# Substitutions in a nanobody against a *Psychromonas* 1,4-alpha-glucan branching protein

The target is a 1,4-alpha-glucan branching protein from *Psychromonas*, or possibly one domain of it. The binder is a 115-residue nanobody (VHH).

Target sequence: MSIKKQYLKSKPEVKITFEIESKDAADADSISLLSEHNDWQTIEFKKLKSGKFKVAFNVSTATCEGFQYIFQVTNSTGEQSMLLPTGADNYVDNGMNDGGQNAVLKIA

Starting binder sequence: QLQLVESGGGLVQAGGSMRLSCAASRNYAANEMGWHRQAPGKQRELVAKILATATYYADSVKGRFTISRDNTKNTVYLQMNSLKVEDTAVYYCAAYSFKEKTTYWGQGTQVTVSS

Predicted starting complex, target first:
Amino acid sequence: MSIKKQYLKSKPEVKITFEIESKDAADADSISLLSEHNDWQTIEFKKLKSGKFKVAFNVSTATCEGFQYIFQVTNSTGEQSMLLPTGADNYVDNGMNDGGQNAVLKIA
Amino acid sequence: QLQLVESGGGLVQAGGSMRLSCAASRNYAANEMGWHRQAPGKQRELVAKILATATYYADSVKGRFTISRDNTKNTVYLQMNSLKVEDTAVYYCAAYSFKEKTTYWGQGTQVTVSS
Repeated sequence: MSIKKQYLKSKPEVKITFEIESKDAADADSISLLSEHNDWQTIEFKKLKSGKFKVAFNVSTATCEGFQYIFQVTNSTGEQSMLLPTGADNYVDNGMNDGGQNAVLKIA
Repeated sequence: QLQLVESGGGLVQAGGSMRLSCAASRNYAANEMGWHRQAPGKQRELVAKILATATYYADSVKGRFTISRDNTKNTVYLQMNSLKVEDTAVYYCAAYSFKEKTTYWGQGTQVTVSS
């Protein structure tokens, strides 16, 4: 799994790119991002010809210090589950008193 | 302030089914919601949770329980099938507000599974 941060020079924004292989996503048929940066509205990863999954979006460096996120994976039978992404800057309790976590990406 | 009200509990025979409901006082689409339970003498444990359409289940209930939500009614449900005596507990609705960093709890509803 890889995370890329590309800080723009022309405006106070950073382009975030997540890339993950199907084998690292429980052999998912599809993957969606759930993230604090857009009020937890789902963003579906694009499946590439290589079989990797990729999503990219911009976040304001002027107003965002960081955000929580997690992946939702869907298998070939339509069963959905949550996947804790690897390689995050930090991990925090998800607030459900279940020992579970969300990933955190630091921005500013 | 988010308020949660559970309903649907009661007495059921082993092997039976029961549906719990939790009505939220406002739109909760951006909140993580779930069901916990506490059996006599046990610690409270997570049963199921839902964020957007993503669901999670404790191993002890996987395949038997289903969590769902109806955002038009601000309601989350727990469908419990193939109930066992071990499922006897007080069931609590919970919601976590990411914005407020606060967990809200319902009052609980008793579920009793008789053999």

The site on the target combines strand residues, including Leu34, Gln68, Gln72 and Met82, with loops that carry Trp40 and the stretch from Asn94 to Asp98. Residues are numbered sequentially along each chain, without an antibody numbering scheme.

All structures and binding outcomes here are computed, not measured. Each mutant is built on and compared with the working design, the best variant so far. At first this is the starting binder, which has no reliable pose on the target.

## p.Tyr96Thr + p.Phe98Tyr

When p.Tyr96Thr + p.Phe98Tyr is introduced into the working design, predicted binding is weakened. The pair removes one aromatic ring from CDR3 and adds a hydroxyl to another. Neither design is placed with confidence, so contacts cannot explain the loss, and neither substitution can be singled out.

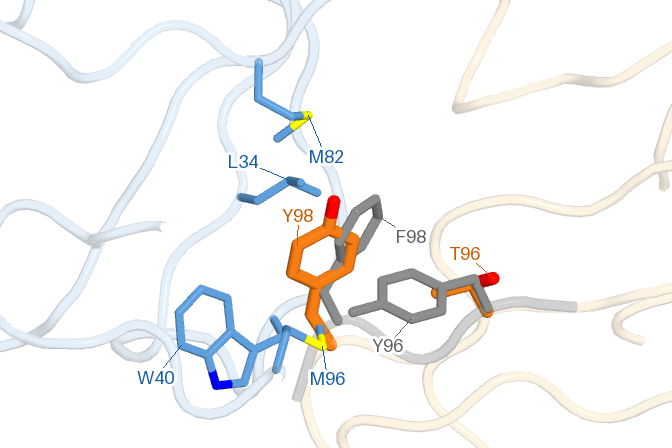
The p.Tyr96Thr + p.Phe98Tyr sites, with the old binder laid onto the new pose, old side chains in gray, new ones in orange and target Leu34, Trp40, Met82 and Met96 in blue. Only one of the repeated predictions is pictured each time, with dashes for its possible hydrogen bonds; the discussion ignores those that don't recur across predictions.

## p.Lys49Asn

With p.Lys49Asn on the binder, computed binding is down against the working design. A long, positively charged CDR2 side chain becomes a short, neutral amide. Reach or charge may matter, but there is no dependable pose to show which. The starting binder is retained.

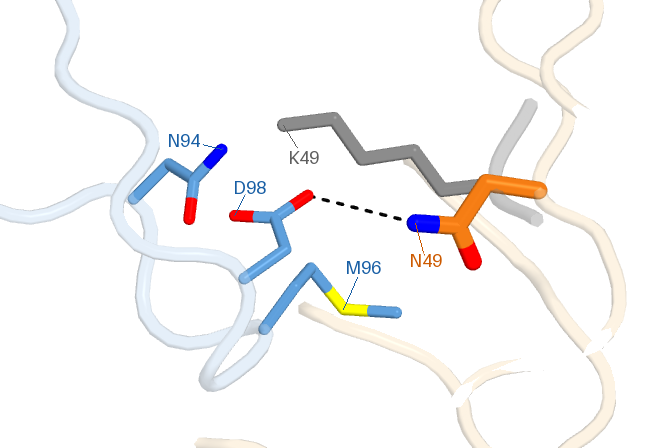
Binder p.Lys49Asn with target Asn94, Met96 and Asp98.

## p.Ala52Ser

The binder carrying p.Ala52Ser is predicted to outperform the working design. It now takes a well-defined pose, in which Ser52 of CDR2 hydrogen-bonds to the backbone of target Trp40. Serine adds only a hydroxyl to alanine, and this small polar anchor plausibly helps fix the loop against the target. The substitution is carried forward.

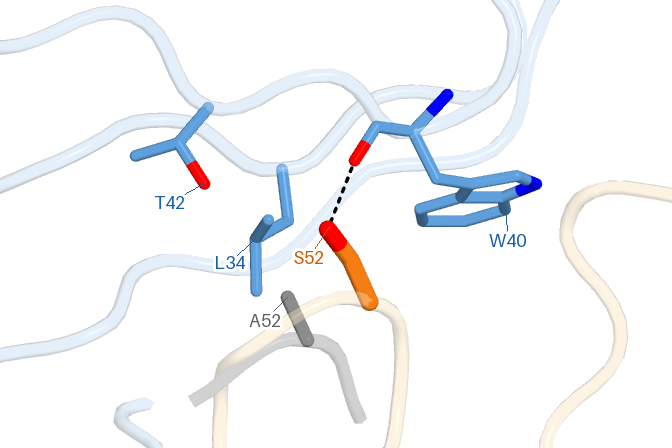
Binder p.Ala52Ser with target Leu34, Trp40 and Thr42.

## p.Gly34Met

For modelled binding, p.Gly34Met is highly detrimental. Gly34 in CDR1 makes only glancing contact with target Met96, yet the mutant loses its reliable pose. Glycine may be valuable for the space it leaves, which a methionine side chain would crowd.

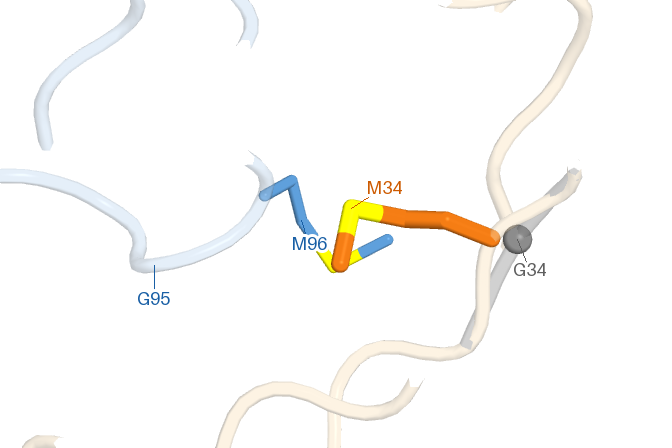
The p.Gly34Met mutant laid onto the earlier pose, with target Gly95 and Met96.

## p.Thr53Gln

The substitution p.Thr53Gln is expected to leave the binder about as potent as the working design. Thr53 in CDR2 grazes target Thr42 and Gln72, while glutamine grazes only Thr42. Exchanging one polar side chain for another seems to matter little at so loose a contact. The binder keeps Thr53.

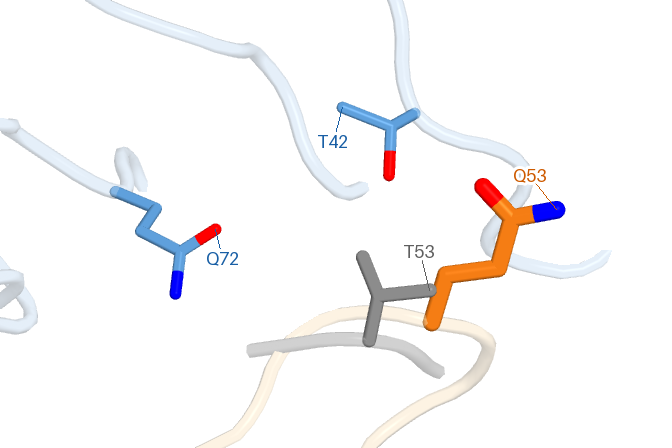
Binder p.Thr53Gln with target Thr42 and Gln72.

## p.Thr103Gln

When p.Thr103Gln enters the working design, predicted binding weakens. Thr103 in CDR3 hydrogen-bonds to the backbone of target Gly95, whereas the mutant cannot be placed with confidence. Glutamine can also form hydrogen bonds, but its polar group lies farther from the main chain and may be unable to reproduce this one.

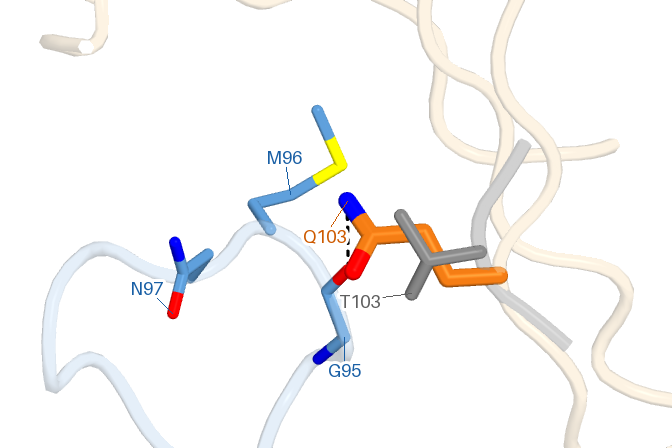
Binder p.Thr103Gln with target Gly95, Met96 and Asn97.

## p.Tyr96Leu + p.Thr103Gln

With p.Tyr96Leu + p.Thr103Gln on the binder, computed binding falls steeply. In the working design, binder Tyr96 rests against target Asn94 and Gly95, on the same loop that binder Thr103 engages. The mutant has no trustworthy pose. Its loss exceeds that of p.Thr103Gln alone, suggesting that two changes against this loop compound each other, although the effect of leucine alone cannot be read from the pair.

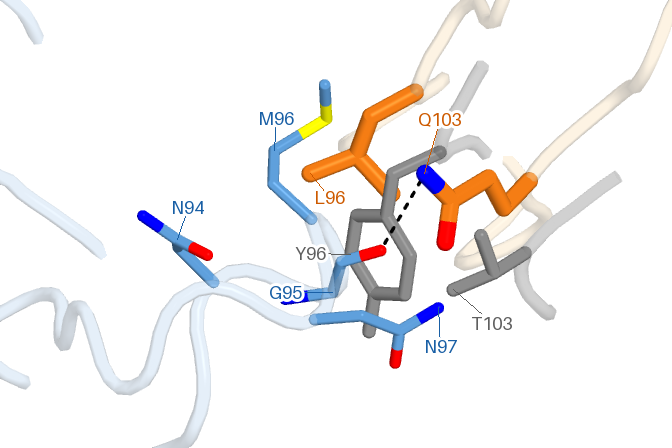
Binder p.Tyr96Leu + p.Thr103Gln with target Asn94, Gly95, Met96 and Asn97.

## p.Tyr56Asp

The binder carrying p.Tyr56Asp surpasses the working design in predicted binding. Tyr56 in CDR2 has no consistent target contact, while aspartate lightly touches target Ser81 and Met82. Elsewhere, binder Ala54 settles against target Leu34, and binder Trp105 loses its packing with target Asn97. The faint new contact hardly explains the gain, which may reflect a small shift in how the binder sits. Asp56 joins the working design.

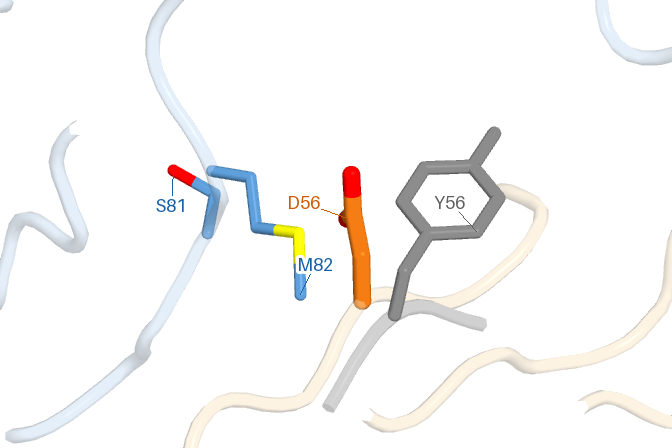
Binder p.Tyr56Asp with target Ser81 and Met82.

## p.Ser52Ile + p.Phe98Trp

For modelled binding, p.Ser52Ile + p.Phe98Trp is severely detrimental. Both original binder residues engage target Trp40, Ser52 through a hydrogen bond to its backbone and Phe98 through packing. Isoleucine lacks the hydroxyl, and tryptophan needs more room than phenylalanine. Either change, or both, could account for the loss of a defined pose.

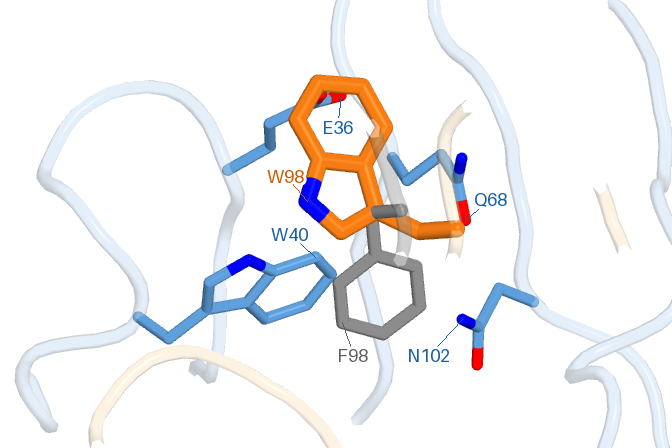
Binder p.Phe98Trp, with the mutant laid onto the earlier pose, and target Glu36, Trp40, Gln68 and Asn102.

## p.Thr103Leu

The substitution p.Thr103Leu is predicted to render the binder far more potent than the working design. Threonine's hydrogen bond to target Gly95 gives way to leucine packing against target Met96. Binder Thr55 also gains a hydrogen bond to target Gln80, while binder Tyr96 no longer packs against target Asn94.

Leucine suits methionine's flexible, nonpolar side chain, and covering it is probably worth more than a hydrogen bond that competes with water. This would also fit the poor result with polar glutamine. Leu103 is carried forward.

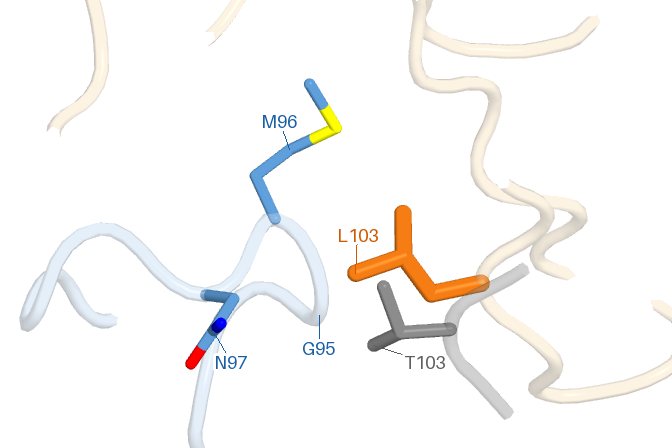
Binder p.Thr103Leu with target Gly95, Met96 and Asn97.

## p.Leu51Phe

When p.Leu51Phe is introduced, predicted binding is greatly weakened. Leu51 in CDR2 lies against target Leu34 and Trp40. Phenylalanine keeps both and reaches target Ile70 and Met82. Binder Ser52 also gains packing with target Leu34, and binder Thr53 hydrogen-bonds to target Gln72 and Gln80.

However, binder His36 and Lys49 lose their packing against target Met96, as does binder Ala54 against target Leu34. The larger ring appears to reseat the binder, adding local contacts at the expense of more valuable ones.

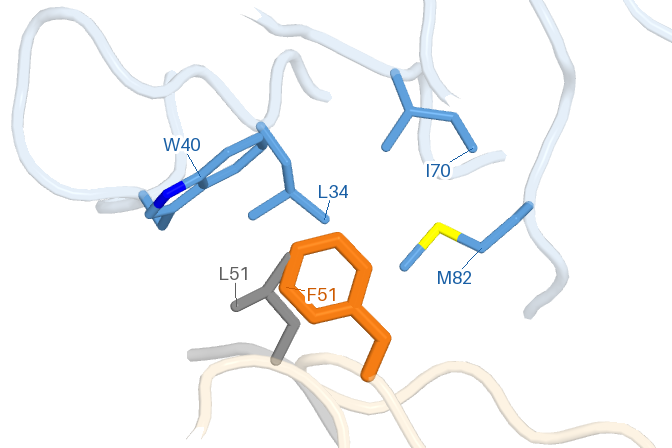
Binder p.Leu51Phe with target Leu34, Trp40, Ile70 and Met82.

## p.Tyr28Ile + p.Glu32Tyr

With p.Tyr28Ile + p.Glu32Tyr on the binder, computed binding is up. Both lie in CDR1, where position 28 has no persistent target contact before or after. Binder Glu32 packs only against target Met96, whereas tyrosine spans target Met82, Asn94 and Met96. Binder Lys49 loses its packing with that last residue.

An aromatic ring should suit two methionines better than a carboxylate does, making position 32 the likelier contributor, but the pair does not isolate it. Both substitutions are carried forward.

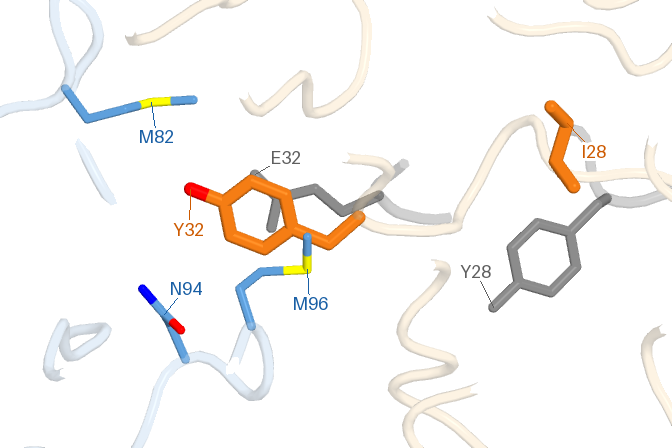
Binder p.Tyr28Ile + p.Glu32Tyr with target Met82, Asn94 and Met96.

## p.Gly34Tyr

The binder carrying p.Gly34Tyr is predicted to fall far short of the working design. Glycine just brushes target Met96, and with tyrosine no convincing pose remains. An aromatic ring fares as poorly as flexible methionine, supporting the inference that this position has little room for bulk.

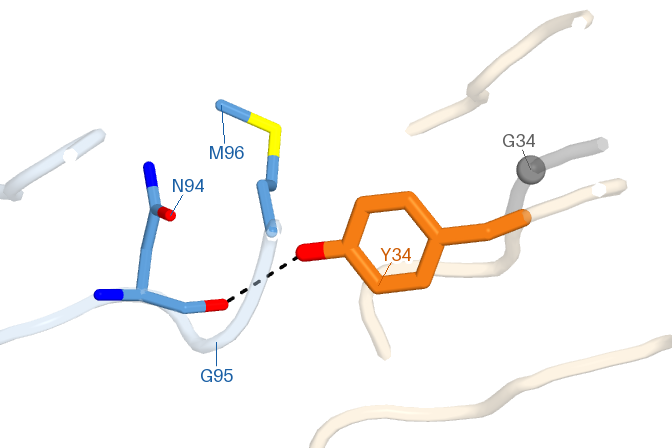
Binder p.Gly34Tyr with target Asn94, Gly95 and Met96.

## p.Leu51Glu

For modelled binding, p.Leu51Glu is strongly detrimental. Leucine packs against target Leu34 and Trp40, while the mutant's placement is uncertain. A carboxylate on this nonpolar patch would probably shed water without finding a compensating partner. Taken with the phenylalanine mutant, this suggests that both polarity and size matter here.

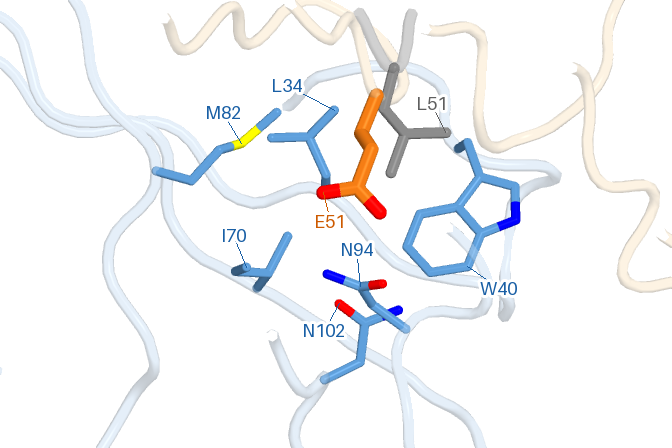
The p.Leu51Glu mutant laid onto the earlier pose, with target residues including Leu34, Trp40, Ile70 and Met82.

## p.Tyr32Gly

The substitution p.Tyr32Gly is expected to make the binder less potent than the working design. Packing across target Met82, Asn94 and Met96 dwindles to a marginal contact with Met96. Binder Lys49 now lies against both methionines, but apparently cannot replace the ring. With binder Ile28 unchanged, this supports a contribution from Tyr32 itself.

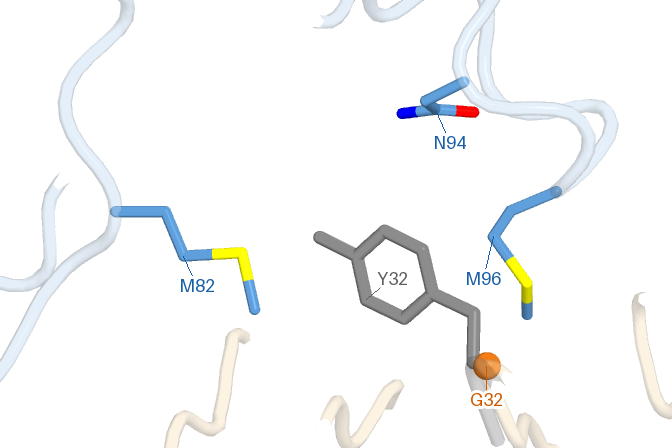
Binder p.Tyr32Gly with target Met82, Asn94 and Met96.

## p.Phe98Leu

When p.Phe98Leu is placed in the working design, predicted binding is weakened. Binder Phe98 contacts target Trp40 and Gln68, and leucine retains only Trp40. A new hydrogen bond from binder Tyr32 to target Asn102 does not make up the difference. The broad aromatic face probably covers this surface better than a smaller, branched side chain.

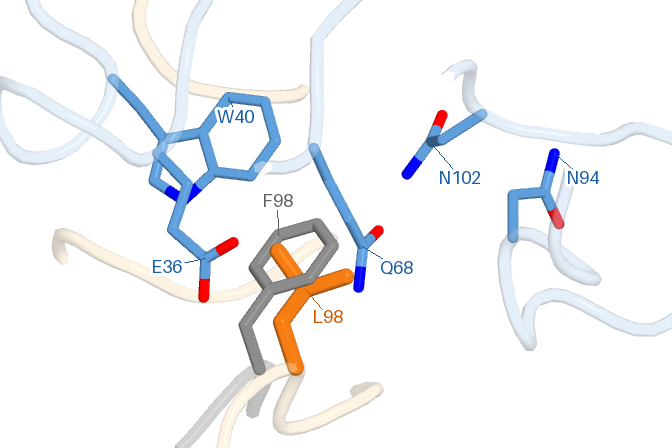
Binder p.Phe98Leu with target Glu36, Trp40, Gln68, Asn94 and Asn102.

## p.Asp56Trp

With p.Asp56Trp on the binder, computed binding is essentially flat. Binder Asp56 by now packs against target Met82, which tryptophan only skims. Since such different side chains perform alike, neither negative charge nor small size readily explains the earlier gain over tyrosine. The working design keeps Asp56.

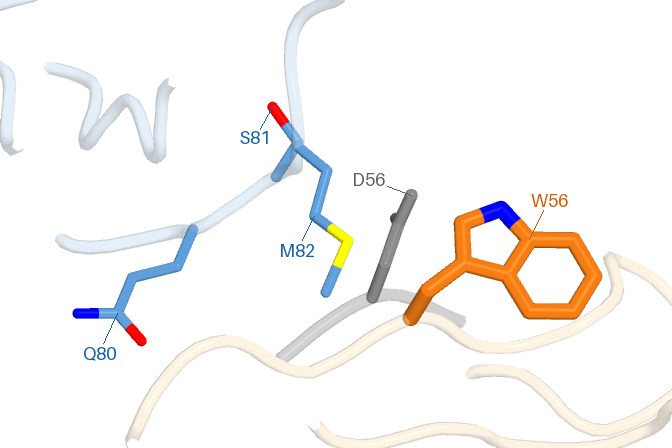
Binder p.Asp56Trp with target Gln80, Ser81 and Met82.

## p.Tyr32Arg

The binder carrying p.Tyr32Arg is predicted to underperform the working design by a wide margin. Arginine keeps contact with target Met96 and hydrogen-bonds to target Asn102 and the Asn94 backbone, but lacks tyrosine's packing against target Met82 and Asn94. It fares worse than glycine, so lost packing is unlikely to be the whole cause. Partly burying a charge beside the methionines may cost more than the hydrogen bonds return.

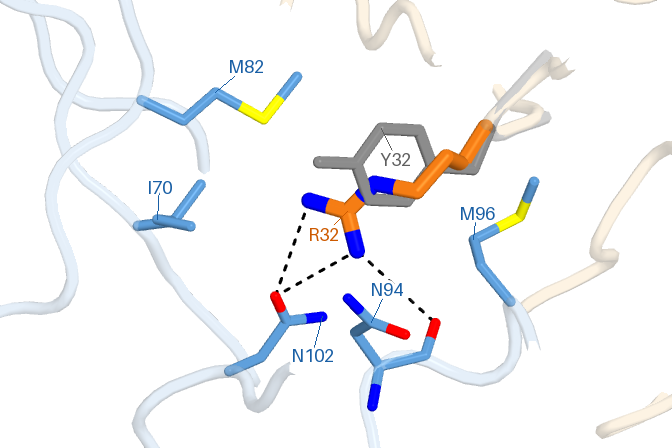
Binder p.Tyr32Arg with target Ile70, Met82, Asn94, Met96 and Asn102.

## p.Tyr96Leu

The substitution p.Tyr96Leu is expected to leave potency about equal to that of the working design. Both side chains rest on target Gly95. Elsewhere, binder Lys49 gains packing with target Met82, the binder Ala54 backbone hydrogen-bonds to target Gln72, and binder Lys99 forms a salt bridge with target Asp39. Binder Ser52 loses its bond to target Trp40, and binder Ala54 its packing with target Leu34.

These changes seem to cancel, so the earlier steep loss with p.Thr103Gln probably depends on that pairing or background. The binder keeps Tyr96.

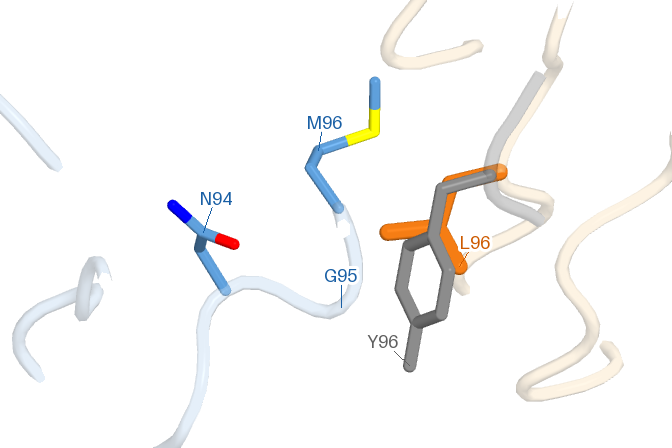
Binder p.Tyr96Leu with target Asn94, Gly95 and Met96.

## The resulting design

The best design overall carries p.Tyr28Ile + p.Glu32Tyr + p.Ala52Ser + p.Tyr56Asp + p.Thr103Leu. Its interface is modelled with confidence, and its predicted binding ranks far above that of the starting binder.

Final binder sequence: QLQLVESGGGLVQAGGSMRLSCAASRNIAANYMGWHRQAPGKQRELVAKILSTATDYADSVKGRFTISRDNTKNTVYLQMNSLKVEDTAVYYCAAYSFKEKTLYWGQGTQVTVSS

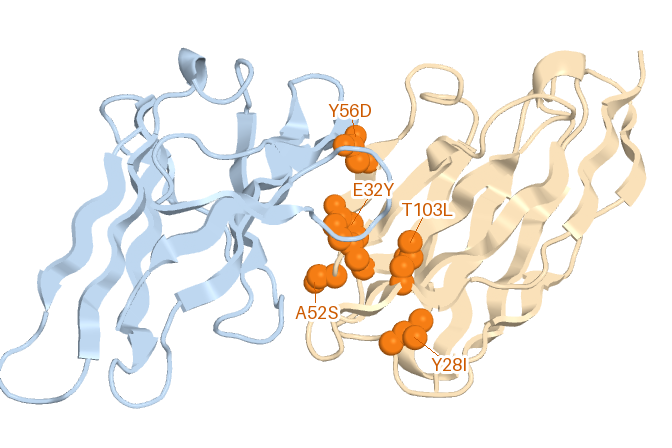
The whole final complex, with the target in pale blue, the binder in pale orange and side chains that differ from the start as orange spheres.

## What this target wants from a binder

The predictions favor close, largely nonpolar packing around two target residues, Met96 and Trp40. Around Met96, they favor an aromatic ring at binder position 32, leucine at 103 and the space left by glycine at 34. Binder His36, in the framework, packs against the same methionine and hydrogen-bonds to its backbone. Nearby, target Asp98 forms a salt bridge with binder Lys49 and contacts framework Leu46. The roles of the two framework residues rest on modelled contacts alone.

Around target Trp40, the preferred binder residues are leucine at 51, which also covers target Leu34, phenylalanine at 98, and serine at 52 for a hydrogen bond to the target backbone. Binder positions 53, 56 and 96 appear more tolerant, accepting glutamine, tryptophan and leucine respectively.

On the binder, the predictions disfavor bulk at 34, glutamate or phenylalanine at 51, arginine or glycine at 32, leucine at 98, glutamine at 103 and asparagine at 49. They favor side chains that match the shape and polarity of these two patches over those that merely add contacts or hydrogen bonds.